# Reshaping a nanobody against a bacterial methyltransferase

The target is a bacterial methylated-DNA--[protein]-cysteine S-methyltransferase.

Target sequence: MTEKPEKRNFFQDVYEVVEQIPAGRVTSYGAIASYLGSKGSARMVGWALIASHPAIKIPAHRVVNRIGMLTGSQHFDSPNAMQERLEQEGVKVENNQVVDFQKLFWDPAKELL

Starting nanobody, numbered sequentially along the chain: EVQLVESGGGVVQPGGSLRLSCAASGFAIGSYSMYWYRQAAGIERELIASIFWGGYTFYVDSVKGRFTISRDNSENTMYLQMNSLRAEDTGLYYCARVKSTDAGGRYSSILDYYYWGQGTLVTVSS

The two are predicted to dock like this:
């Protein structure tokens, strides 16, 4: 698979958005991708976060899929790591899904005006 | 108690191959993401490969296509197959596992966050 130079710039943009997600809030891969103007790039947001771990200290645990599922948990240090990070911030997780996801959702397009 | 013991290092010519082993004790190796780091003289340890608890792998660009990380849960051992070795691959190779289940993702240094083995030396020279 051929990697393009703009991929590295996009990864840095993802990291900068993710650093702004407040503790106790979550956002989605798709919301980040839309904010950065890259529709259909939710997959690349996921790759950016995988590439950041463990070398980059960003709150990747606050990024979930569009229905609040912890689909990224398989790329954390252990099976419970992502959930434990969220629970330490007051975000409840049940059955691999954020409880009250809609209430806790942080949309960068709305919050970073 | 968690222990990690690396082996398989040695002296090899450029273009050669080595297979490193990381024998784990005190935990089931398949229950945690595991990492290979290397350290050249005078440089901080650098991540080179990951095998996540979910089975996915990640490689930094400098080793992608040449190195393969794997594990054998029945032997409780992780491996790093290194092919097409280059002089810049020379260094001390460490395996690593998190000390706690993400008790604090805001560590100041990964050296404090992970259990490490003693390292195994790889020398690539003609």
């Amino acid at each position: 698979m051929t990697e393009k130079p703009e991929k590295r710039n996009f990864f840095q943009d993802v990291y900068e958005v993710v650093e702004q997600i407040p503790a106790g809030r979550v956002t989605s891969y798709g919301a980040i991708a839309s904010y950065l103007g890259s529709k259909g790039s939710a997959r690349m947001v996921g790759w950016a976060l995988i590439a950041s771990h463990p070398a980059i200290k960003i709150p990747a645990h606050r990024v979930v899929n569009r229905i609040g599922m912890l689909t990224g948990s398989q790329h954390f240090d252990s099976p419970n790591a992502m959930q434990e990070r969220l629970e330490q911030e007051g975000v409840k997780v049940e059955n691999n899904q954020v409880v009250d996801f809609q209430k806790l959702f942080w949309d960068p397009a709305k919050e970073l005006l | 108690e968690v222990q990690l013991v690396e082996s398989g290092g040695g002296v090899v010519q450029p273009g050669g191959s080595l297979r490193l082993s990381c024998a784990a004790s005190g935990f089931a190796i398949g229950s945690y993401s595991m990492y290979w780091y290397r350290q050249a003289a005078g440089i901080e340890r650098e991540l080179i490969a990951s095998i996540f608890w979910g089975g996915y792998t990640f490689y930094v660009d400098s080793v992608k296509g040449r190195f393969t990380i794997s594990r054998d849960n029945s032997e409780n051992t992780m491996y790093l197959q290194m092919n097409s070795l280059r002089a810049e691959d020379t260094g001390l190779y460490y395996c690593a596992r998190v000390k706690s289940t993400d008790a604090g993702g805001r560590y100041s240094s990964i050296l404090d966050y992970y259990y490490w083995g003693q390292g195994t030396l790889v020398t690539v020279s003609s």

Every structure and binding effect described here is predicted by computer, not measured.

## Mutant 1

Together, Tyr56Asp, Ser108Lys and Tyr113Arg are predicted to be very helpful. In CDR3, Arg113 turns a hydrogen bond with target Asp77 into a salt bridge, though it also approaches the target's like-charged Arg85. In CDR2, Asp56 trades packing against target Gln74 and His75 for a hydrogen bond to His75. Binder Lys108 finds no lasting partner, so the two new polar interactions probably explain the gain. This becomes the baseline.

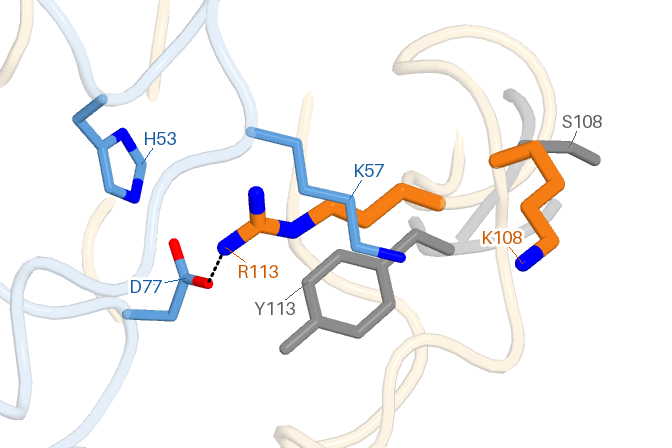
Tyr113Arg and Ser108Lys, with old side chains gray, new ones orange, and target His53, Lys57 and Asp77 blue. Only one of the repeated predictions is pictured each time, with dashes for its possible hydrogen bonds; the text goes by what most predictions agree on, which may be fewer bonds.

## Mutant 2

The mutant with Gly30Ser, Ser33Thr and Asp102Gly is inferior by the score. In CDR1, Thr33 keeps serine's hydrogen bonds to the backbone of target Phe76 and Asp77, while position 30 stays unengaged. Binder Gly102 even adds a backbone hydrogen bond to target Gln88. The contacts do not explain the decline.

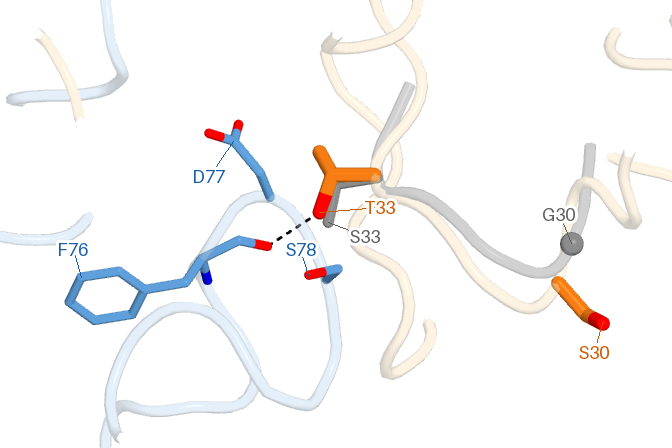
Ser33Thr and Gly30Ser with target Phe76, Asp77 and Ser78.

## Mutant 3

Tyr32Lys, Ala103Asn and Tyr114Asn are computed to be strongly unfavorable. The binder's Tyr32 rests against target Ser78, which lysine only grazes, and binder Trp53 stops packing against target Ser73. Both CDR3 asparagines lose already faint contacts. A flexible, charged lysine may cover Ser78 less well than a ring does.

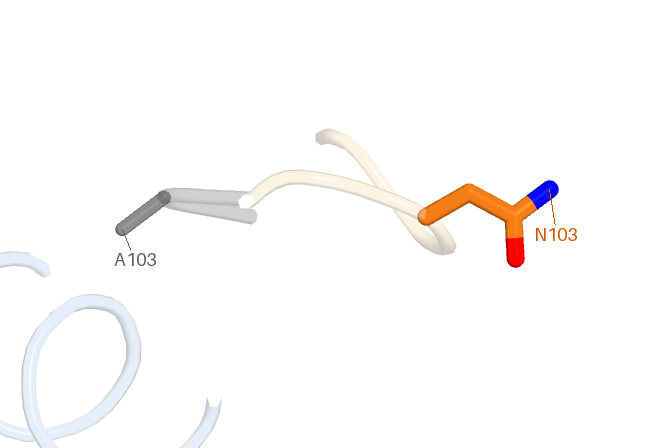
Ala103Asn, with the old binder laid onto the new pose and no target residue close enough to draw.

## Mutant 4

Combining Phe52Tyr, Val98His and Asp102Leu is predicted to be very harmful, and no reliable complex emerges. In the baseline, Phe52 lies against target Ile50 and His75, and Val98 against target Asp77, while Asp102 is peripheral. Larger, more polar side chains may fit the two packed sites poorly.

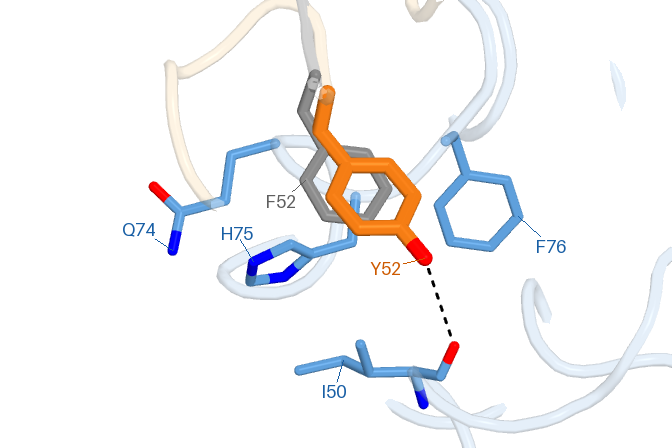
Phe52Tyr with target Ile50, Gln74, His75 and Phe76.

## Mutant 5

Ser33Gly, Phe52Leu and Asp56Ser give a design far inferior by the score, with no trustworthy placement on the target. Each swap trims a working side chain. Position 33 loses its hydroxyl beside target Phe76, while 52 and 56 lose the ring and carboxylate that meet target His75. Any of these losses could be responsible.

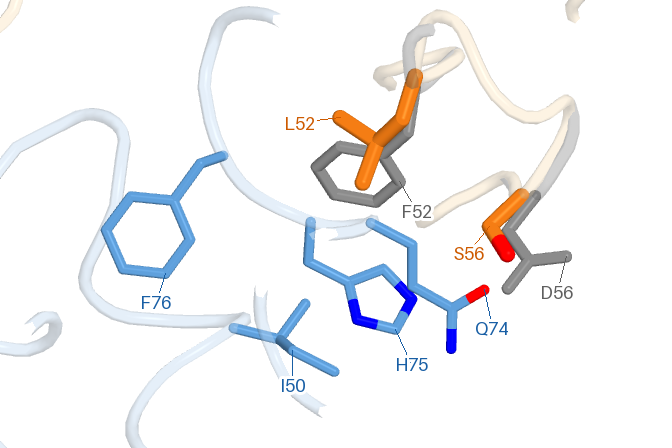
Phe52Leu and Asp56Ser laid onto the baseline pose, with target Ile50 and His75.

## Mutant 6

Ser31Arg, Tyr32Leu, Phe58Tyr and Lys99Arg are computed to be favorable as a group. Leucine at 32 preserves the packing against target Ser78 that lysine lost. In CDR2, Tyr58 keeps target Ile50 and Ala51 but leaves Trp47. Neither new arginine makes much contact.

Elsewhere, binder Leu47 moves from target Pro54 to His53, and binder Ile110 and Tyr114 settle against target Ala55 and Pro54, respectively. That broader packing may account for the improvement. All four swaps enter the baseline.

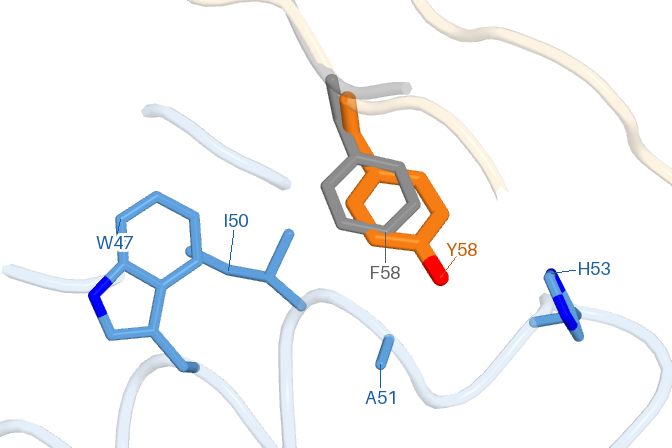
Phe58Tyr with target Trp47, Ile50, Ala51 and His53.

## Mutant 7

The swaps Trp53Met, Asp102Asn and Gly105Asp are predicted to be very harmful. In CDR2, Trp53 spreads across target Ser73, Gln74, Ser78 and Pro79 and hydrogen-bonds to the backbone of both serines. Methionine, lacking the ring and its NH donor, loses those bonds and the Ser73 packing. Binder Leu47 and Ile110 also lose their new contacts. Positions 102 and 105 remain marginal, making the missing tryptophan the likeliest cause.

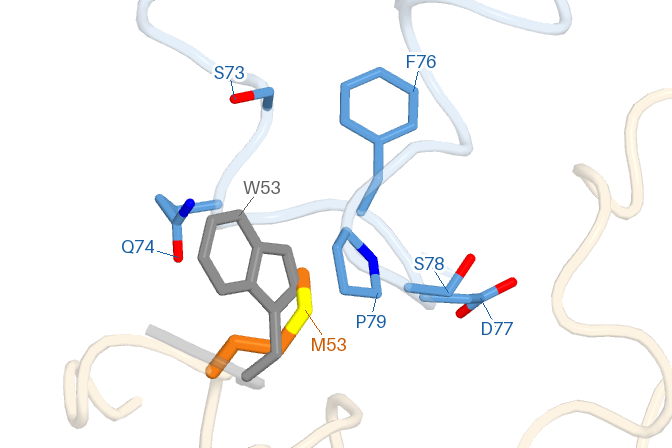
Trp53Met with target Ser73, Gln74, Ser78 and Pro79.

## Mutant 8

With Tyr35Trp, Trp53Leu, Asp56His and Val98Lys, the design is far inferior by the score and cannot be placed with confidence. The swaps replace the baseline's hydrogen-bond partners for target Asp77, Ser73, Ser78 and His75, plus the valine beside Asp77. With so much disturbed, no single swap can be blamed.

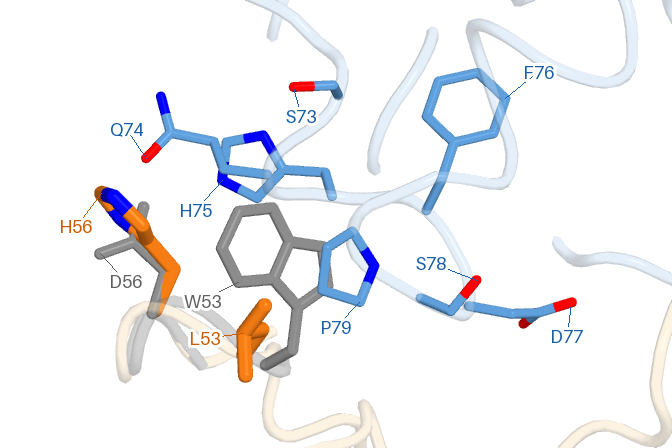
Trp53Leu and Asp56His laid onto the baseline pose, with target Ser73 through Pro79.

## Mutant 9

Arg31Asn, Gly54Asn and Tyr114Arg are computed to be highly unfavorable, leaving the binding mode uncertain. Baseline Tyr114 leans on target Pro54 and hydrogen-bonds to Asp77, whereas the other two positions only skim the surface. Arginine's charge might suit Asp77, but it cannot offer proline an aromatic face. Replacing glycine could also strain CDR2.

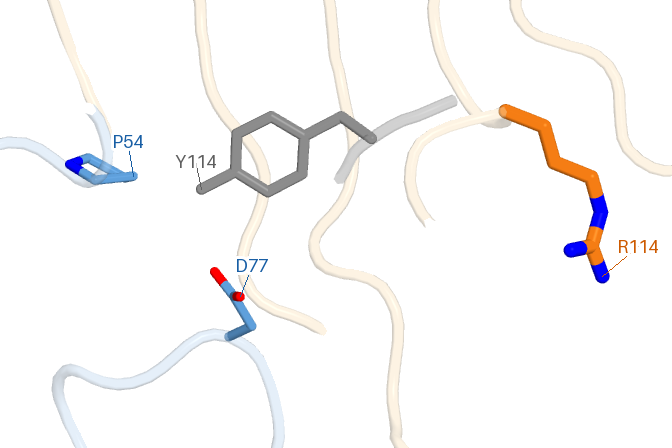
Tyr114Arg laid onto the baseline pose, with target Pro54 and Asp77.

## Mutant 10

Leu32Ile, Trp53Pro, Gly104Ser and Gly105Asn are predicted to be very harmful, and yield no dependable pose. The isoleucine is a mild change beside target Ser78, and both glycines had only glancing contacts. Proline is the main suspect, since it constrains the loop and cannot reproduce tryptophan's hydrogen bonds or broad surface.

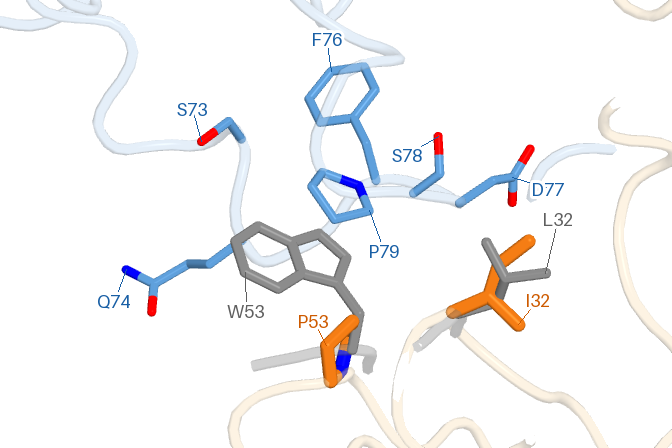
Trp53Pro and Leu32Ile laid onto the baseline pose, with target Ser73, Gln74, Ser78 and Pro79.

## Mutant 11

Carrying Leu32Tyr, Asp102Pro and Ala103Thr, this mutant is superior by the score. The restored Tyr32 covers target Ser78 as leucine did, Pro102 just brushes target Gln88, and Thr103 has no stable contact.

The nanobody shifts, however. Its Tyr35 now packs against target His53, its Ser50 hydrogen-bonds to that histidine, and its Leu47 regains target Pro54. In exchange, binder Tyr58, Ile110 and Tyr114 give up packing against target Ile50, Ala55 and Pro54, respectively. Closer engagement of His53 plausibly outweighs these losses, though which swap causes the shift is unclear. This is the new baseline.

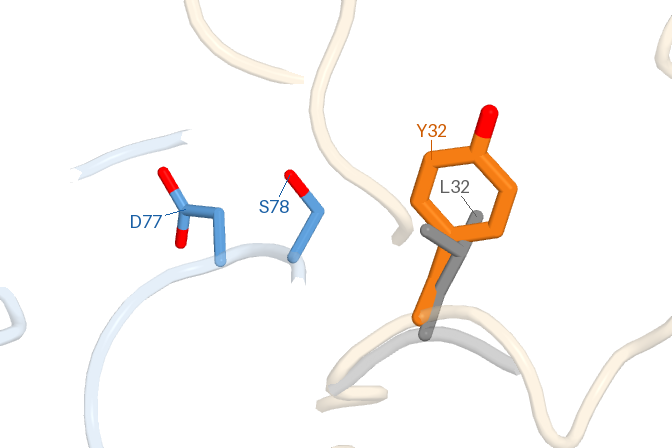
Leu32Tyr with target Asp77 and Ser78.

## Mutant 12

The combination of Arg31Phe, Tyr58Glu and Arg106Gly is computed to be strongly unfavorable, with no convincing complex. Removing binder Arg106 should ease repulsion from target Arg62 and Arg85, and position 31 hardly participates. The likelier problem is at 58, where a charged glutamate replaces a ring resting on target Ala51 and His53.

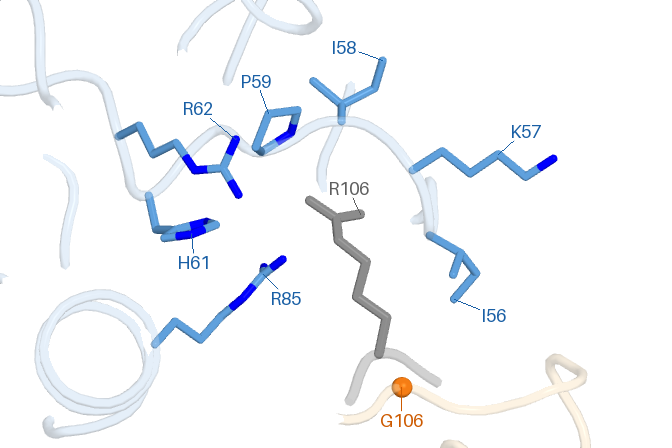
Arg106Gly laid onto the baseline pose, with target Pro59, Arg62 and Arg85.

## Mutant 13

Phe52Thr, Thr101Leu and Arg113Lys leave the design far inferior by the score and its pose unresolved. Threonine is probably too small to replace Phe52 against target Ile50, His53 and His75. Baseline Arg113 pairs with target Asp77, lies along Ile56 and hydrogen-bonds to the His53 backbone. Lysine keeps the charge but lacks the branched head that can serve several partners. Binder Thr101 had only faint contacts.

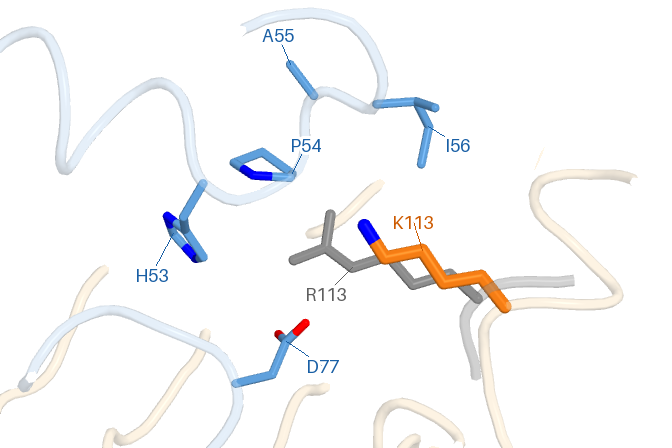
Arg113Lys laid onto the baseline pose, with target His53, Ile56 and Asp77.

## Mutant 14

Tyr58Phe, Thr101Asp and Arg113Tyr are predicted to be harmful. Binder Tyr113 packs against target Ala55 and reduces the Asp77 salt bridge to a hydrogen bond. Binder Phe58 trades target His53 for Ile50, and binder Asp101 finds no partner. Target His53 also loses its contacts with binder Tyr35, Ser50 and Phe52, which may add to the cost.

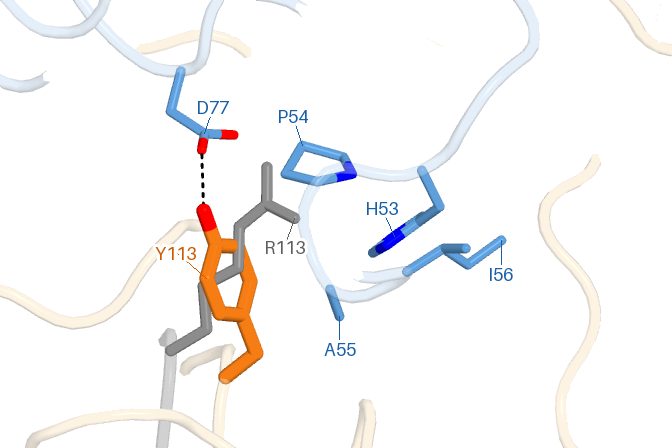
Arg113Tyr with target His53, Ala55, Ile56 and Asp77.

## Mutant 15

Making Thr101Gly, Arg106Gly and Arg113Leu together is computed to be highly unfavorable. Leucine cannot pair with target Asp77 and merely grazes Pro54 and Ala55, while neither glycine holds a contact. The pose moves, gaining some packing elsewhere but separating binder Ser50, Phe52 and Tyr58 from target His53. Any relief from removing the charge at 106 appears insufficient.

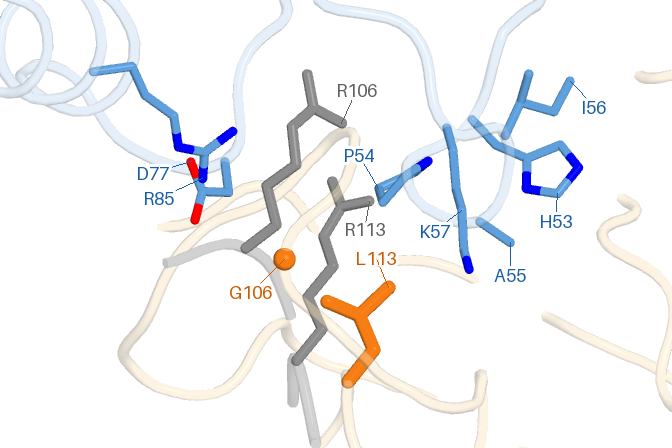
Arg113Leu and Arg106Gly with target His53, Pro54, Ala55, Asp77 and Arg85.

## Mutant 16

Thr101Asp, Pro102Ala and Arg106Tyr are predicted to be very harmful. Binder Tyr106 replaces a like-charge encounter with packing against target Pro59, but positions 101 and 102 lose their light contacts. Binder Ser50, Tyr58 and Arg113 all lose interactions with target His53, suggesting that changes in this part of CDR3 can loosen the interface indirectly.

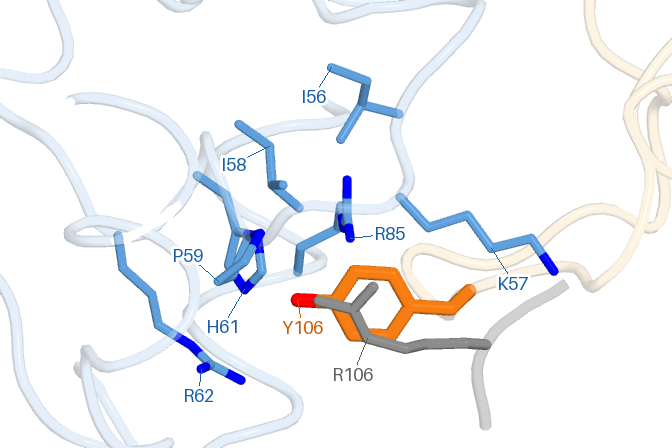
Arg106Tyr with target Pro59, Arg62 and Arg85.

## What this target wants

The best design is mutant 11, far superior to the start by the score and with a confidently predicted interface. It carries Ser31Arg, Tyr56Asp, Phe58Tyr, Lys99Arg, Asp102Pro, Ala103Thr, Ser108Lys and Tyr113Arg.

Final sequence: EVQLVESGGGVVQPGGSLRLSCAASGFAIGRYSMYWYRQAAGIERELIASIFWGGDTYYVDSVKGRFTISRDNSENTMYLQMNSLRAEDTGLYYCARVRSTPTGGRYKSILDRYYWGQGTLVTVSS

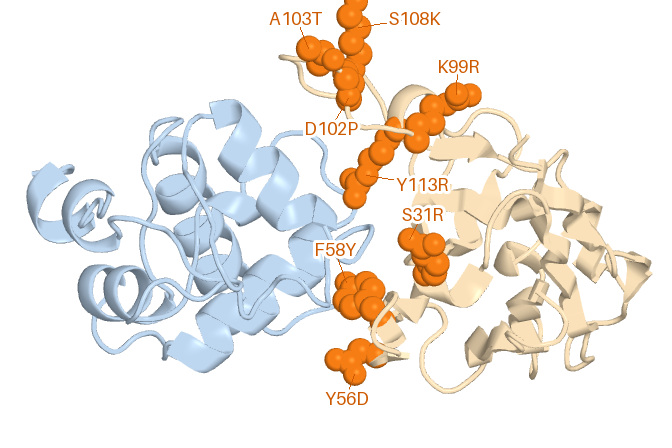
The final complex, with the target pale blue, the binder pale orange and side chains that differ from the start as orange spheres.

Because the swaps always come in groups, preferences at single positions are inferences. The predictions favor surrounding target Asp77 with an arginine at binder position 113, hydrogen bonds from Ser33 and Tyr35, and a compact Val98. The neighboring target surface, from Ser73 to Pro79, suits tryptophan at binder position 53, aspartate at 56, and an uncharged packing residue such as tyrosine or leucine at 32. Around target Ile50, Ala51 and His53, the predictions favor aromatic rings at binder positions 52 and 58, supported by a hydrogen bond from Ser50.

They disfavor mutants that replace binder Phe52, Trp53 or Arg113, or put a charge at 32 or 58. Even lightly engaged CDR3 residues deserve caution: every mutant that alters Thr101 or Arg106 is predicted to be harmful, despite the apparent charge repulsion at 106.